# Redesigning a minibinder against a Brevundimonas phosphoribosyltransferase

The target was a phosphoribosyltransferase from Brevundimonas sp., possibly a single domain of it.

Target sequence: MTLRLLQIDETNVGAHWHLGPQDRCFYIWEYTSGRDYSFSQTNNLINNLKKKPTASQAQLNYKAGAITRCGLALRQTLNVEWLRTATLVPVPPSKSPDHPDYDDRMLRVAQAMPHHDIRNLVRQVGDFVPSHERAGQGLNRISLEELLEAYSIDESLAAPPPVRIAILDDVLTNGTHYLAMKMKLAERFPQAEIIGLFIARRVFPTPEAVEFPPL

Starting binder sequence: MKRKVTPRERYKLFKRAKEERLREYRRLFREAYGEGSADDEEILRQAKAIVYANVYIKMKGLTDEEADELLRQ

Computed backbone of the complex, before any changes:
Amino acid sequence: MTLRLLQIDETNVGAHWHLGPQDRCFYIWEYTSGRDYSFSQTNNLINNLKKKPTASQAQLNYKAGAITRCGLALRQTLNVEWLRTATLVPVPPSKSPDHPDYDDRMLRVAQAMPHHDIRNLVRQVGDFVPSHERAGQGLNRISLEELLEAYSIDESLAAPPPVRIAILDDVLTNGTHYLAMKMKLAERFPQAEIIGLFIARRVFPTPEAVEFPPL
Amino acid sequence: MKRKVTPRERYKLFKRAKEERLREYRRLFREAYGEGSADDEEILRQAKAIVYANVYIKMKGLTDEEADELLRQ
Repeated sequence: MTLRLLQIDETNVGAHWHLGPQDRCFYIWEYTSGRDYSFSQTNNLINNLKKKPTASQAQLNYKAGAITRCGLALRQTLNVEWLRTATLVPVPPSKSPDHPDYDDRMLRVAQAMPHHDIRNLVRQVGDFVPSHERAGQGLNRISLEELLEAYSIDESLAAPPPVRIAILDDVLTNGTHYLAMKMKLAERFPQAEIIGLFIARRVFPTPEAVEFPPL
Repeated sequence: MKRKVTPRERYKLFKRAKEERLREYRRLFREAYGEGSADDEEILRQAKAIVYANVYIKMKGLTDEEADELLRQ
């Protein structure tokens, strides 16, 4: 019932390999990896959110509903004064605007909030296989180095310099995209405070108990 | 503080510490459960989470001065 923005901390950070203690990342829900859309309301929401733009009209209606639901959830959980002072920076889609699978879902989520400072401040050169499809194709996760080579700052959008940046993405997995975004943005705007803002964090199903040696 | 350690530099330290600890932990796991036991995908994922939490706690309070010193090592 009461929706709250939750923070990654020492109790849950182990699932997010690329995050470190200096990263301030926040999320609303938990998406369970290795389960389908019927596993939970969050899995259903994320599945609809990630529907390809070329999907059937019925599927696109579910996608539009998911976008609205995510925007409302962020609106409900974010402090109004915080939001008024923030620049929202969506992680670039994996495909360029010319590609038929171009998916601006996170820009659309941001636009569903009452907020004026939304900038596609980081541009991506080239296309990648979306992260949620790579495992199904037997591909390794995209590397930090690949993203850093592909990402650049859109200087036409750099003014006024942001003082607080929220990197916006749908699901925090290992944190590779967030980290690449943060590195590029921190380099260009060294005085800006940077956070990560996610609809969900990825979790794994509870495994059978295995006794691990102490460290 | 004279020098601010960048996010890339802090990532480098954190990555180094995690990789070193993971190698050590996998060795310990193999000693406890036999050769090949740490190659299971699920076991590796859980081992990474444990190692990460351990290194995260150790490095959580690291100042820029302390981080800069470690970068020089």

Every structure and binding effect described here was computed, and none was measured.

## Round 1: N54L

N54L was predicted to leave binding essentially unchanged. N54, in the binder's second helix, rested against target L215, and leucine did the same, while binder Y25 lost its side-chain packing with target P213. Pairing one leucine with another is chemically reasonable, but it brought no evident gain here. The starting design remained the current lead.

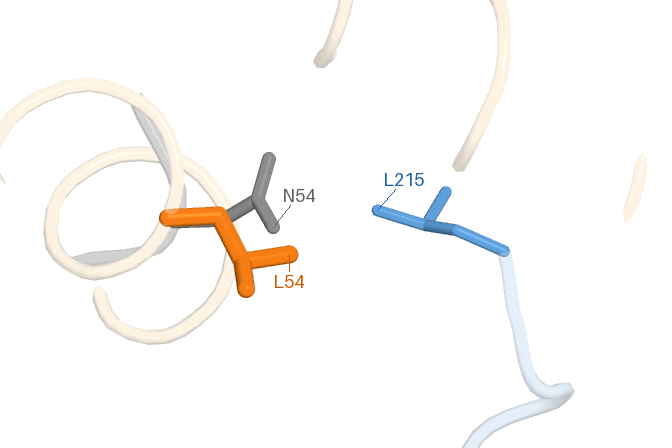
N54L beside target L215, with the old side chain in gray, the new one in orange and target residues in blue. Only one of the repeated predictions is pictured each time, with dashes for its possible hydrogen bonds; a bond that most other predictions lack is treated as absent in the text.

## Round 2: Y25S/A32I/R45Y

The Y25S/A32I/R45Y variant was predicted to bind more weakly and was dropped. In the binder's first helix, Y25 had lain against target F212, P213 and L215 and hydrogen-bonded to the P213 backbone, while A32 only grazed P213. R45, in the second helix, had leaned on target F204.

The variant could not be placed reliably on the target, so its new contacts were unknown. Serine may have been too short to reach the target's tail as tyrosine had, but the loss could not be assigned to any one change.

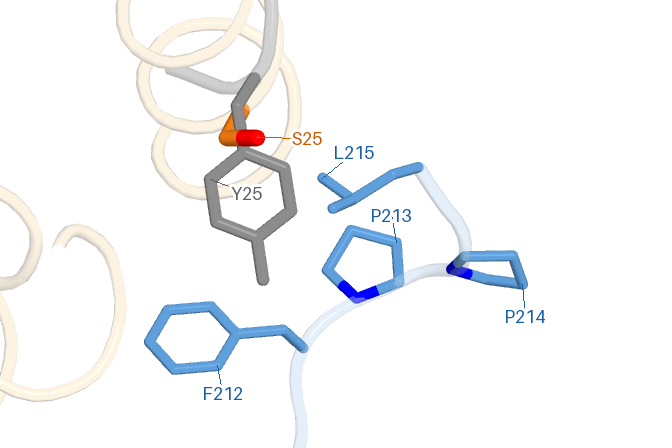
Y25S with target F212, P213, P214 and L215.

## Round 3: A47V

A47V was predicted to be harmless, though no improvement. In the binder's second helix, alanine had been at the edge of contact with target F212, and the larger valine settled against the ring. Binder Y25, F29, I43, Q46 and I50 already surrounded that phenylalanine, so further nonpolar contact may have had little to add. Alanine stayed.

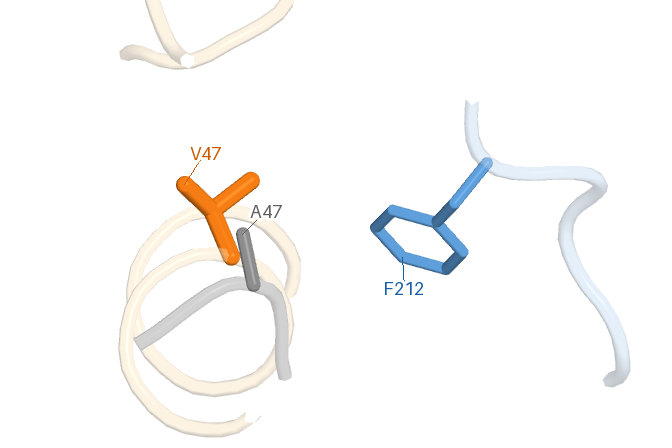
A47V next to target F212.

## Round 4: F29G/Y56R/K60R

The predicted effect of F29G/Y56R/K60R was negative. Binder F29 had covered target F212 and P213. Further along the second helix, binder Y56 had spread across target D9, E10, V13, G20 and P21, and binder K60 had formed a salt bridge with E10 while touching P21.

No dependable model of the complex emerged. Glycine removes a side chain and tends to destabilize helices, and arginine is an imperfect substitute for a flat aromatic ring. Either could have mattered, as could the altered shape of the charge at position 60. The current lead stood.

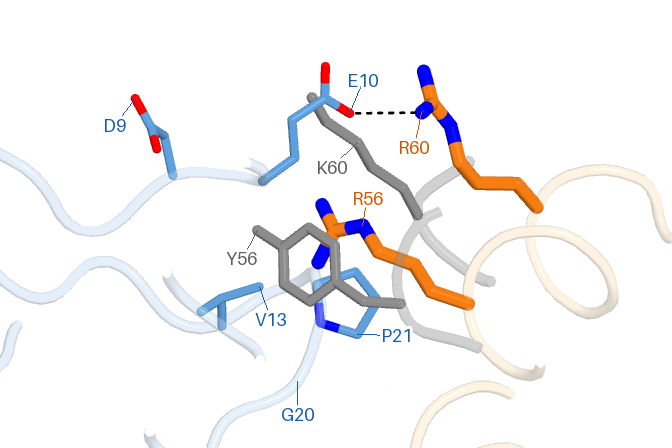
Y56R and K60R with target D9, E10, V13, G20 and P21.

## Round 5: A32R

With A32R, the binder was predicted to bind more tightly. Alanine, late in the first helix, had made only glancing contact with target P213. Arginine reached target E211 and formed a salt bridge. A long, positive side chain suits that acidic part of the tail, and the pairing may have contributed to the gain, although this comparison could not show that it was required. The variant became the current lead.

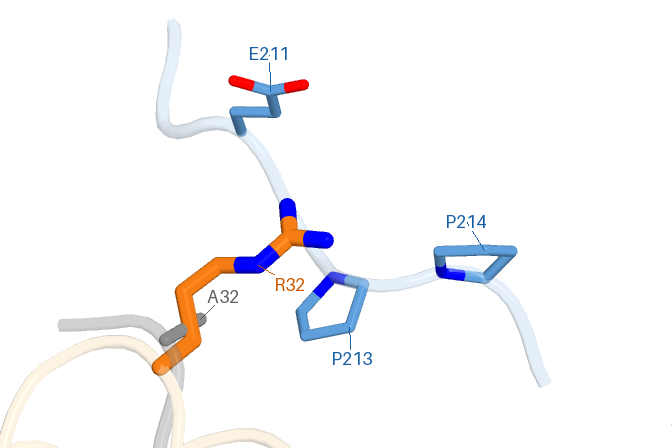
A32R near target E211, P213 and P214.

## Round 6: R10N/F14A/K18M

R10N/F14A/K18M was predicted to be severely damaging. These positions ran along one face of the binder's first helix, opposite a target loop. Binder R10 had touched target Q22, binder F14 had covered target L19, G20 and P21, and binder K18 had lain along target W17 and hydrogen-bonded to its backbone.

The variant's position on the target was uncertain. Methionine cannot donate lysine's hydrogen bond, and the other replacements were shorter, so the helix may have lost its hold on the loop at several points together. None of the changes was kept.

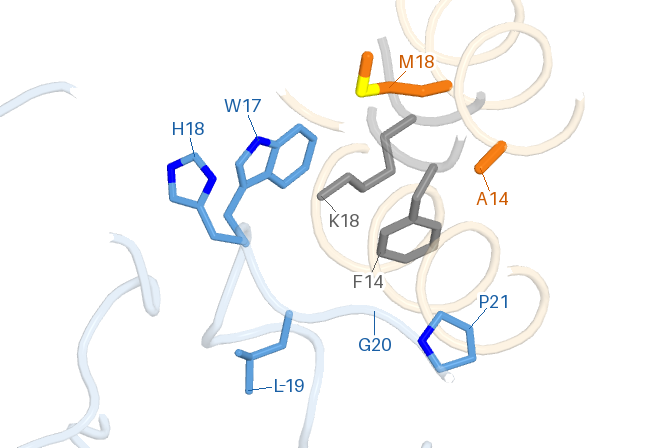
K18M and F14A, with the variant laid onto the earlier design's pose, beside target W17, H18, L19, G20 and P21.

## Round 7: L22T/R32Y/K60H

L22T/R32Y/K60H was expected to hurt binding badly and was discarded. Binder L22, in the first helix, had only brushed target W17, but binder R32 and K60 had formed salt bridges with target E211 and E10, respectively.

Tyrosine is uncharged and histidine mostly so, making both poor partners for glutamate, and threonine is less suited to a helix than leucine. Without a trustworthy bound structure, lost charge pairing could not be distinguished from an effect on the binder's own fold.

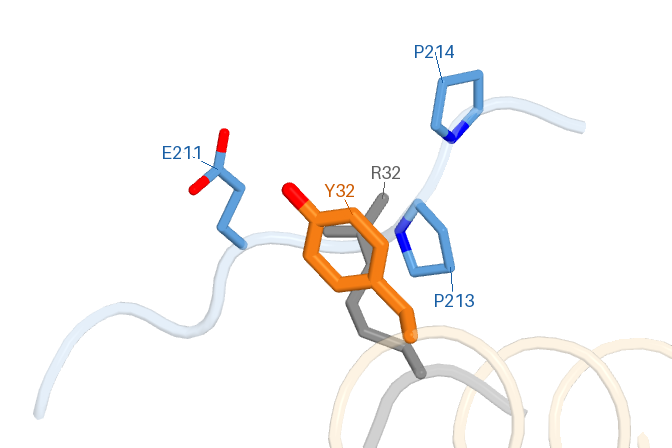
R32Y with target E211, P213 and P214.

## Round 8: Y52N

Y52N was predicted to bind much more tightly. In the current lead, Y52 projected from the second helix against target V13, G14, H16, W17 and L19, with hydrogen bonds to the backbone of L19 and G20. Asparagine retained the W17 contact and hydrogen-bonded to the backbone of V13 and H16. Elsewhere, binder L28 gained contact with target P213, and binder F29 with target V210.

The smaller residue thus did better while touching less of the target. Its compact amide probably suited the nearby backbone groups, and removing the ring may have let the binder seat more comfortably. Y52N joined A32R in the current lead.

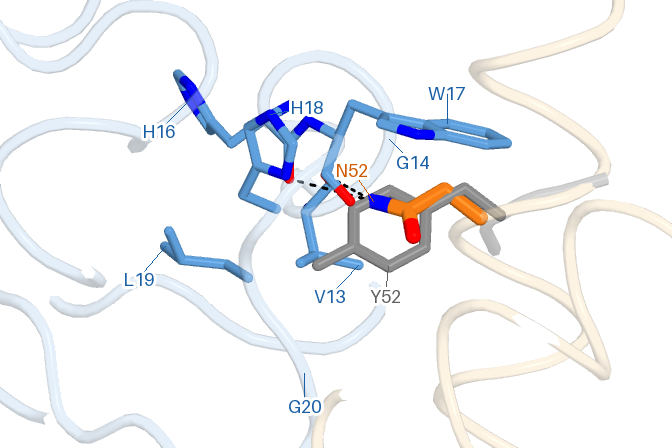
Y52N among target V13, G14, H16, W17, H18, L19 and G20.

## Round 9: Q46R

Q46R was predicted to be tolerated, with no clear benefit. Like glutamine, arginine at this second-helix position lay against target P207 and F212, and it added hydrogen bonds to the backbone of target E208 and V210. Binder R32 picked up contact with target P213, but the L28 and F29 contacts gained in round 8 disappeared. These gains and losses may have canceled, and glutamine was retained.

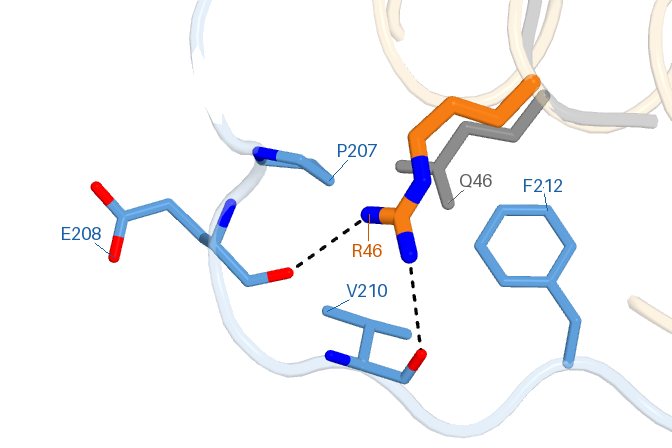
Q46R alongside target P207, E208, V210 and F212.

## Round 10: N54R

The predicted effect of N54R was neutral. Binder N54 had rested against target L215, whereas arginine hydrogen-bonded to that residue's backbone. Asparagine, leucine and arginine had all fared similarly here, suggesting that this contact with the very end of the target chain depended little on side-chain chemistry. The change was not adopted.

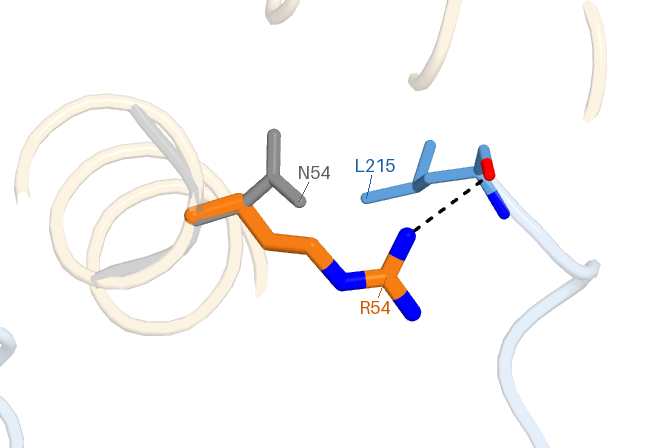
N54R beside target L215.

## Round 11: A53R

A53R was expected neither to help nor to hurt. Alanine, in the binder's second helix, was only marginally in contact with target E10, V13 and G14, and so was arginine. Despite the nearby glutamate, no salt bridge formed in this model. The current lead kept its alanine.

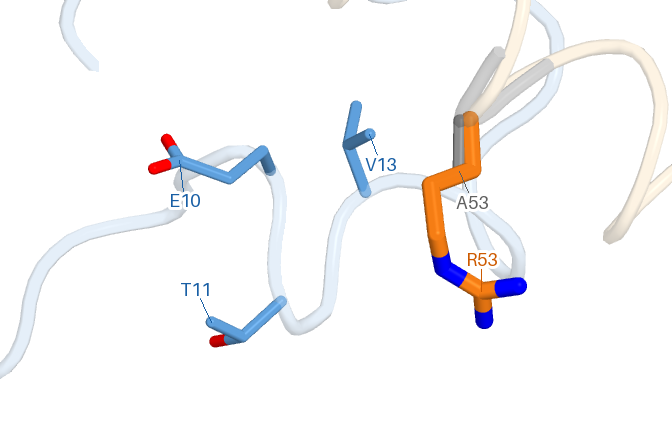
A53R near target E10, T11 and V13.

## Round 12: K4L

K4L made no appreciable difference to predicted binding. K4, in the loop before the binder's first helix, had hydrogen-bonded to the backbone of target P190, while leucine found no consistent partner. Contact with target P213 also passed from binder L28 to binder R32. The lysine's bond appeared dispensable, perhaps because it lay at the flexible rim of the interface. The current lead was unchanged.

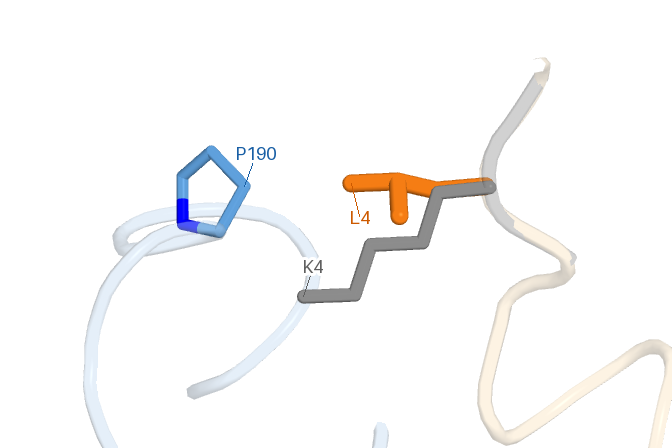
K4L with target P190.

## Round 13: F14Q/F29M/R45Y

Together, F14Q/F29M/R45Y were predicted to be harmless but not helpful. Glutamine at binder position 14 only skimmed target L19, G20 and P21, which phenylalanine had covered. Methionine at 29 kept contact with target F212 but gave up V210 and P213, and tyrosine at 45 lay against target F204 as arginine had. Binder K18 gained a hydrogen bond to the target L19 backbone, and binder I43 lost contact with target V210.

Neither phenylalanine seemed indispensable, although compensation among the changes could not be excluded. The variant was not carried forward.

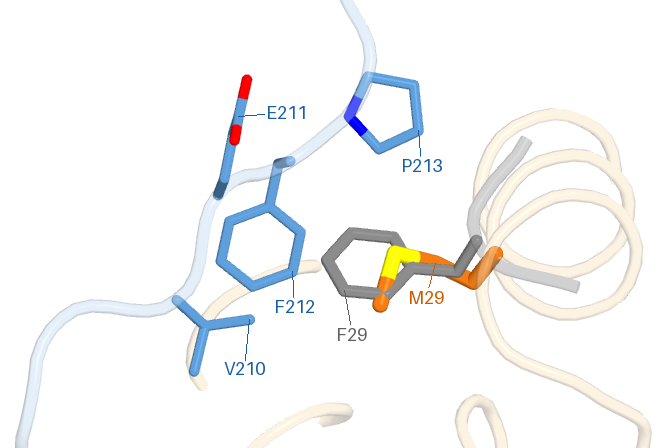
F29M with target V210, E211, F212 and P213.

## Round 14: R32N

R32N was predicted to bind about as tightly as the current lead. The binder lost its salt bridge to target E211, and asparagine made only faint contact with target P213. This qualified round 5, since the charge pair was apparently unnecessary, at least with N52 present. The contacts did not explain why arginine outperformed alanine yet only matched asparagine. R32 stayed.

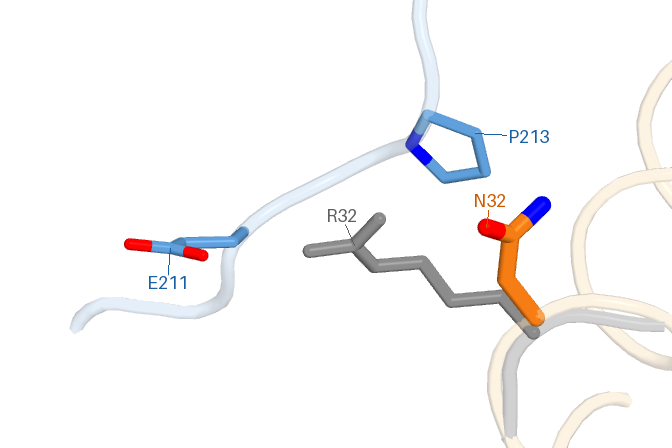
R32N near target E211 and P213.

## Round 15: Y11E/R32Q/A47G

Y11E/R32Q/A47G had a strongly negative predicted effect. Y11, in the binder's first helix, had nestled among target H18, L144, L179 and M183 and hydrogen-bonded to H18. Binder R32 had paired with target E211, and binder A47 had sat just beside target F212.

The variant had no reliable bound arrangement. Because asparagine had been tolerated at 32, the likelier causes were a charged glutamate in a largely hydrophobic pocket or a helix-weakening glycine at 47, though neither was tested alone. All three changes were dropped.

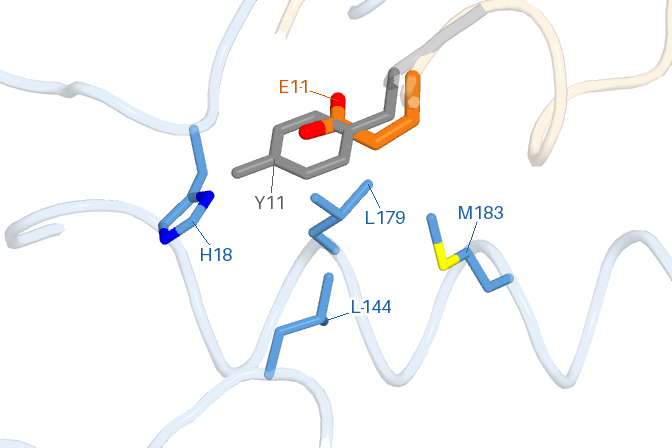
Y11E with target H18, L144, L179 and M183.

## Round 16: R10W/Y25Q/A53R

R10W/Y25Q/A53R was predicted to be advantageous. Tryptophan at binder position 10 lay against target Q22, as arginine had. Glutamine at 25 preserved tyrosine's contacts with target F212 and L215 and its hydrogen bond to the P213 backbone, suggesting that reach and a donor mattered more there than a ring. Arginine at 53, where alanine had hardly met the target, hydrogen-bonded to the backbone of target E10.

Elsewhere, binder F14 shifted from target L19 to Q22, binder K18 gained a hydrogen bond to the L19 backbone, and binder E24 came against target L215. Binder F29 lost contact with target P213, and binder I50 with L215. A53R alone had been neutral, so the gain presumably involved the other changes or the combination. All three were carried forward.

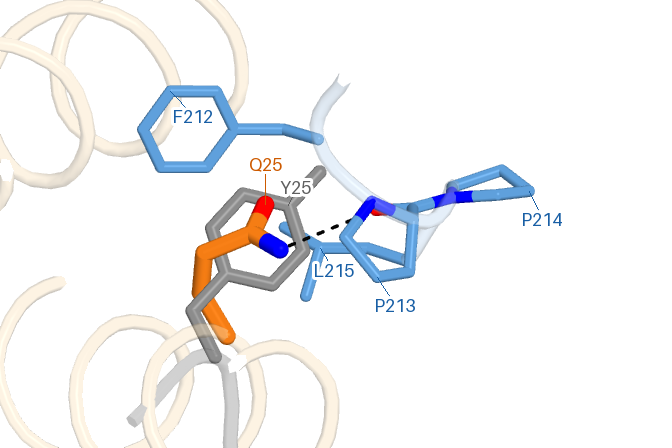
Y25Q with target F212, P213, P214 and L215.

## The best design

The best design carried R10W/Y25Q/A32R/Y52N/A53R. It was predicted to bind much more tightly than the starting binder, and its interface was modelled with confidence.

Final binder sequence: MKRKVTPREWYKLFKRAKEERLREQRRLFRERYGEGSADDEEILRQAKAIVNRNVYIKMKGLTDEEADELLRQ

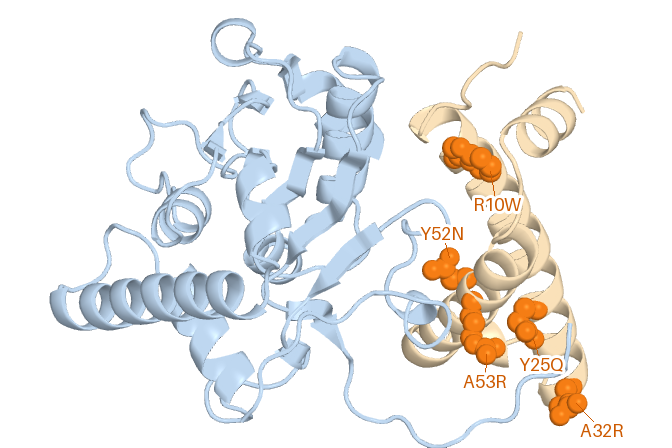
The whole final complex, with the target in pale blue, the binder in pale orange and side chains that differ from the start as orange spheres.

## What the target wants from a binder

The predictions most clearly favored a compact amide at binder position 52, where asparagine bonded to the backbone of target V13 and H16 and far outperformed tyrosine. Around it, the best model held the target's D9 to Q22 stretch through a ring at binder 56, a positive charge at 60 facing target E10, and hydrogen-bond donors at 18 and 53. Large side chains at binder 10 and 14 met target Q22, and binder Y11 filled the pocket formed by target H18, L144, L179 and M183. Support for these other positions came mainly from modelled contacts and combined changes.

Along the target's tail, the predictions favored nonpolar cover for F212 from binder positions 29, 43 and 50, and a donor at 25 long enough to reach the P213 backbone. At binder 32, arginine was preferred to alanine, though asparagine later served equally well.

The predictions argued against combinations that put charge into the Y11 pocket, introduced glycine into the helices, or stripped several loop contacts or both salt bridges at once. Extra packing or hydrogen bonding at binder 46, 47 and 54 brought no predicted gain, and position 4 tolerated losing its bond. The largest predicted improvement came from a smaller side chain that matched the target's backbone.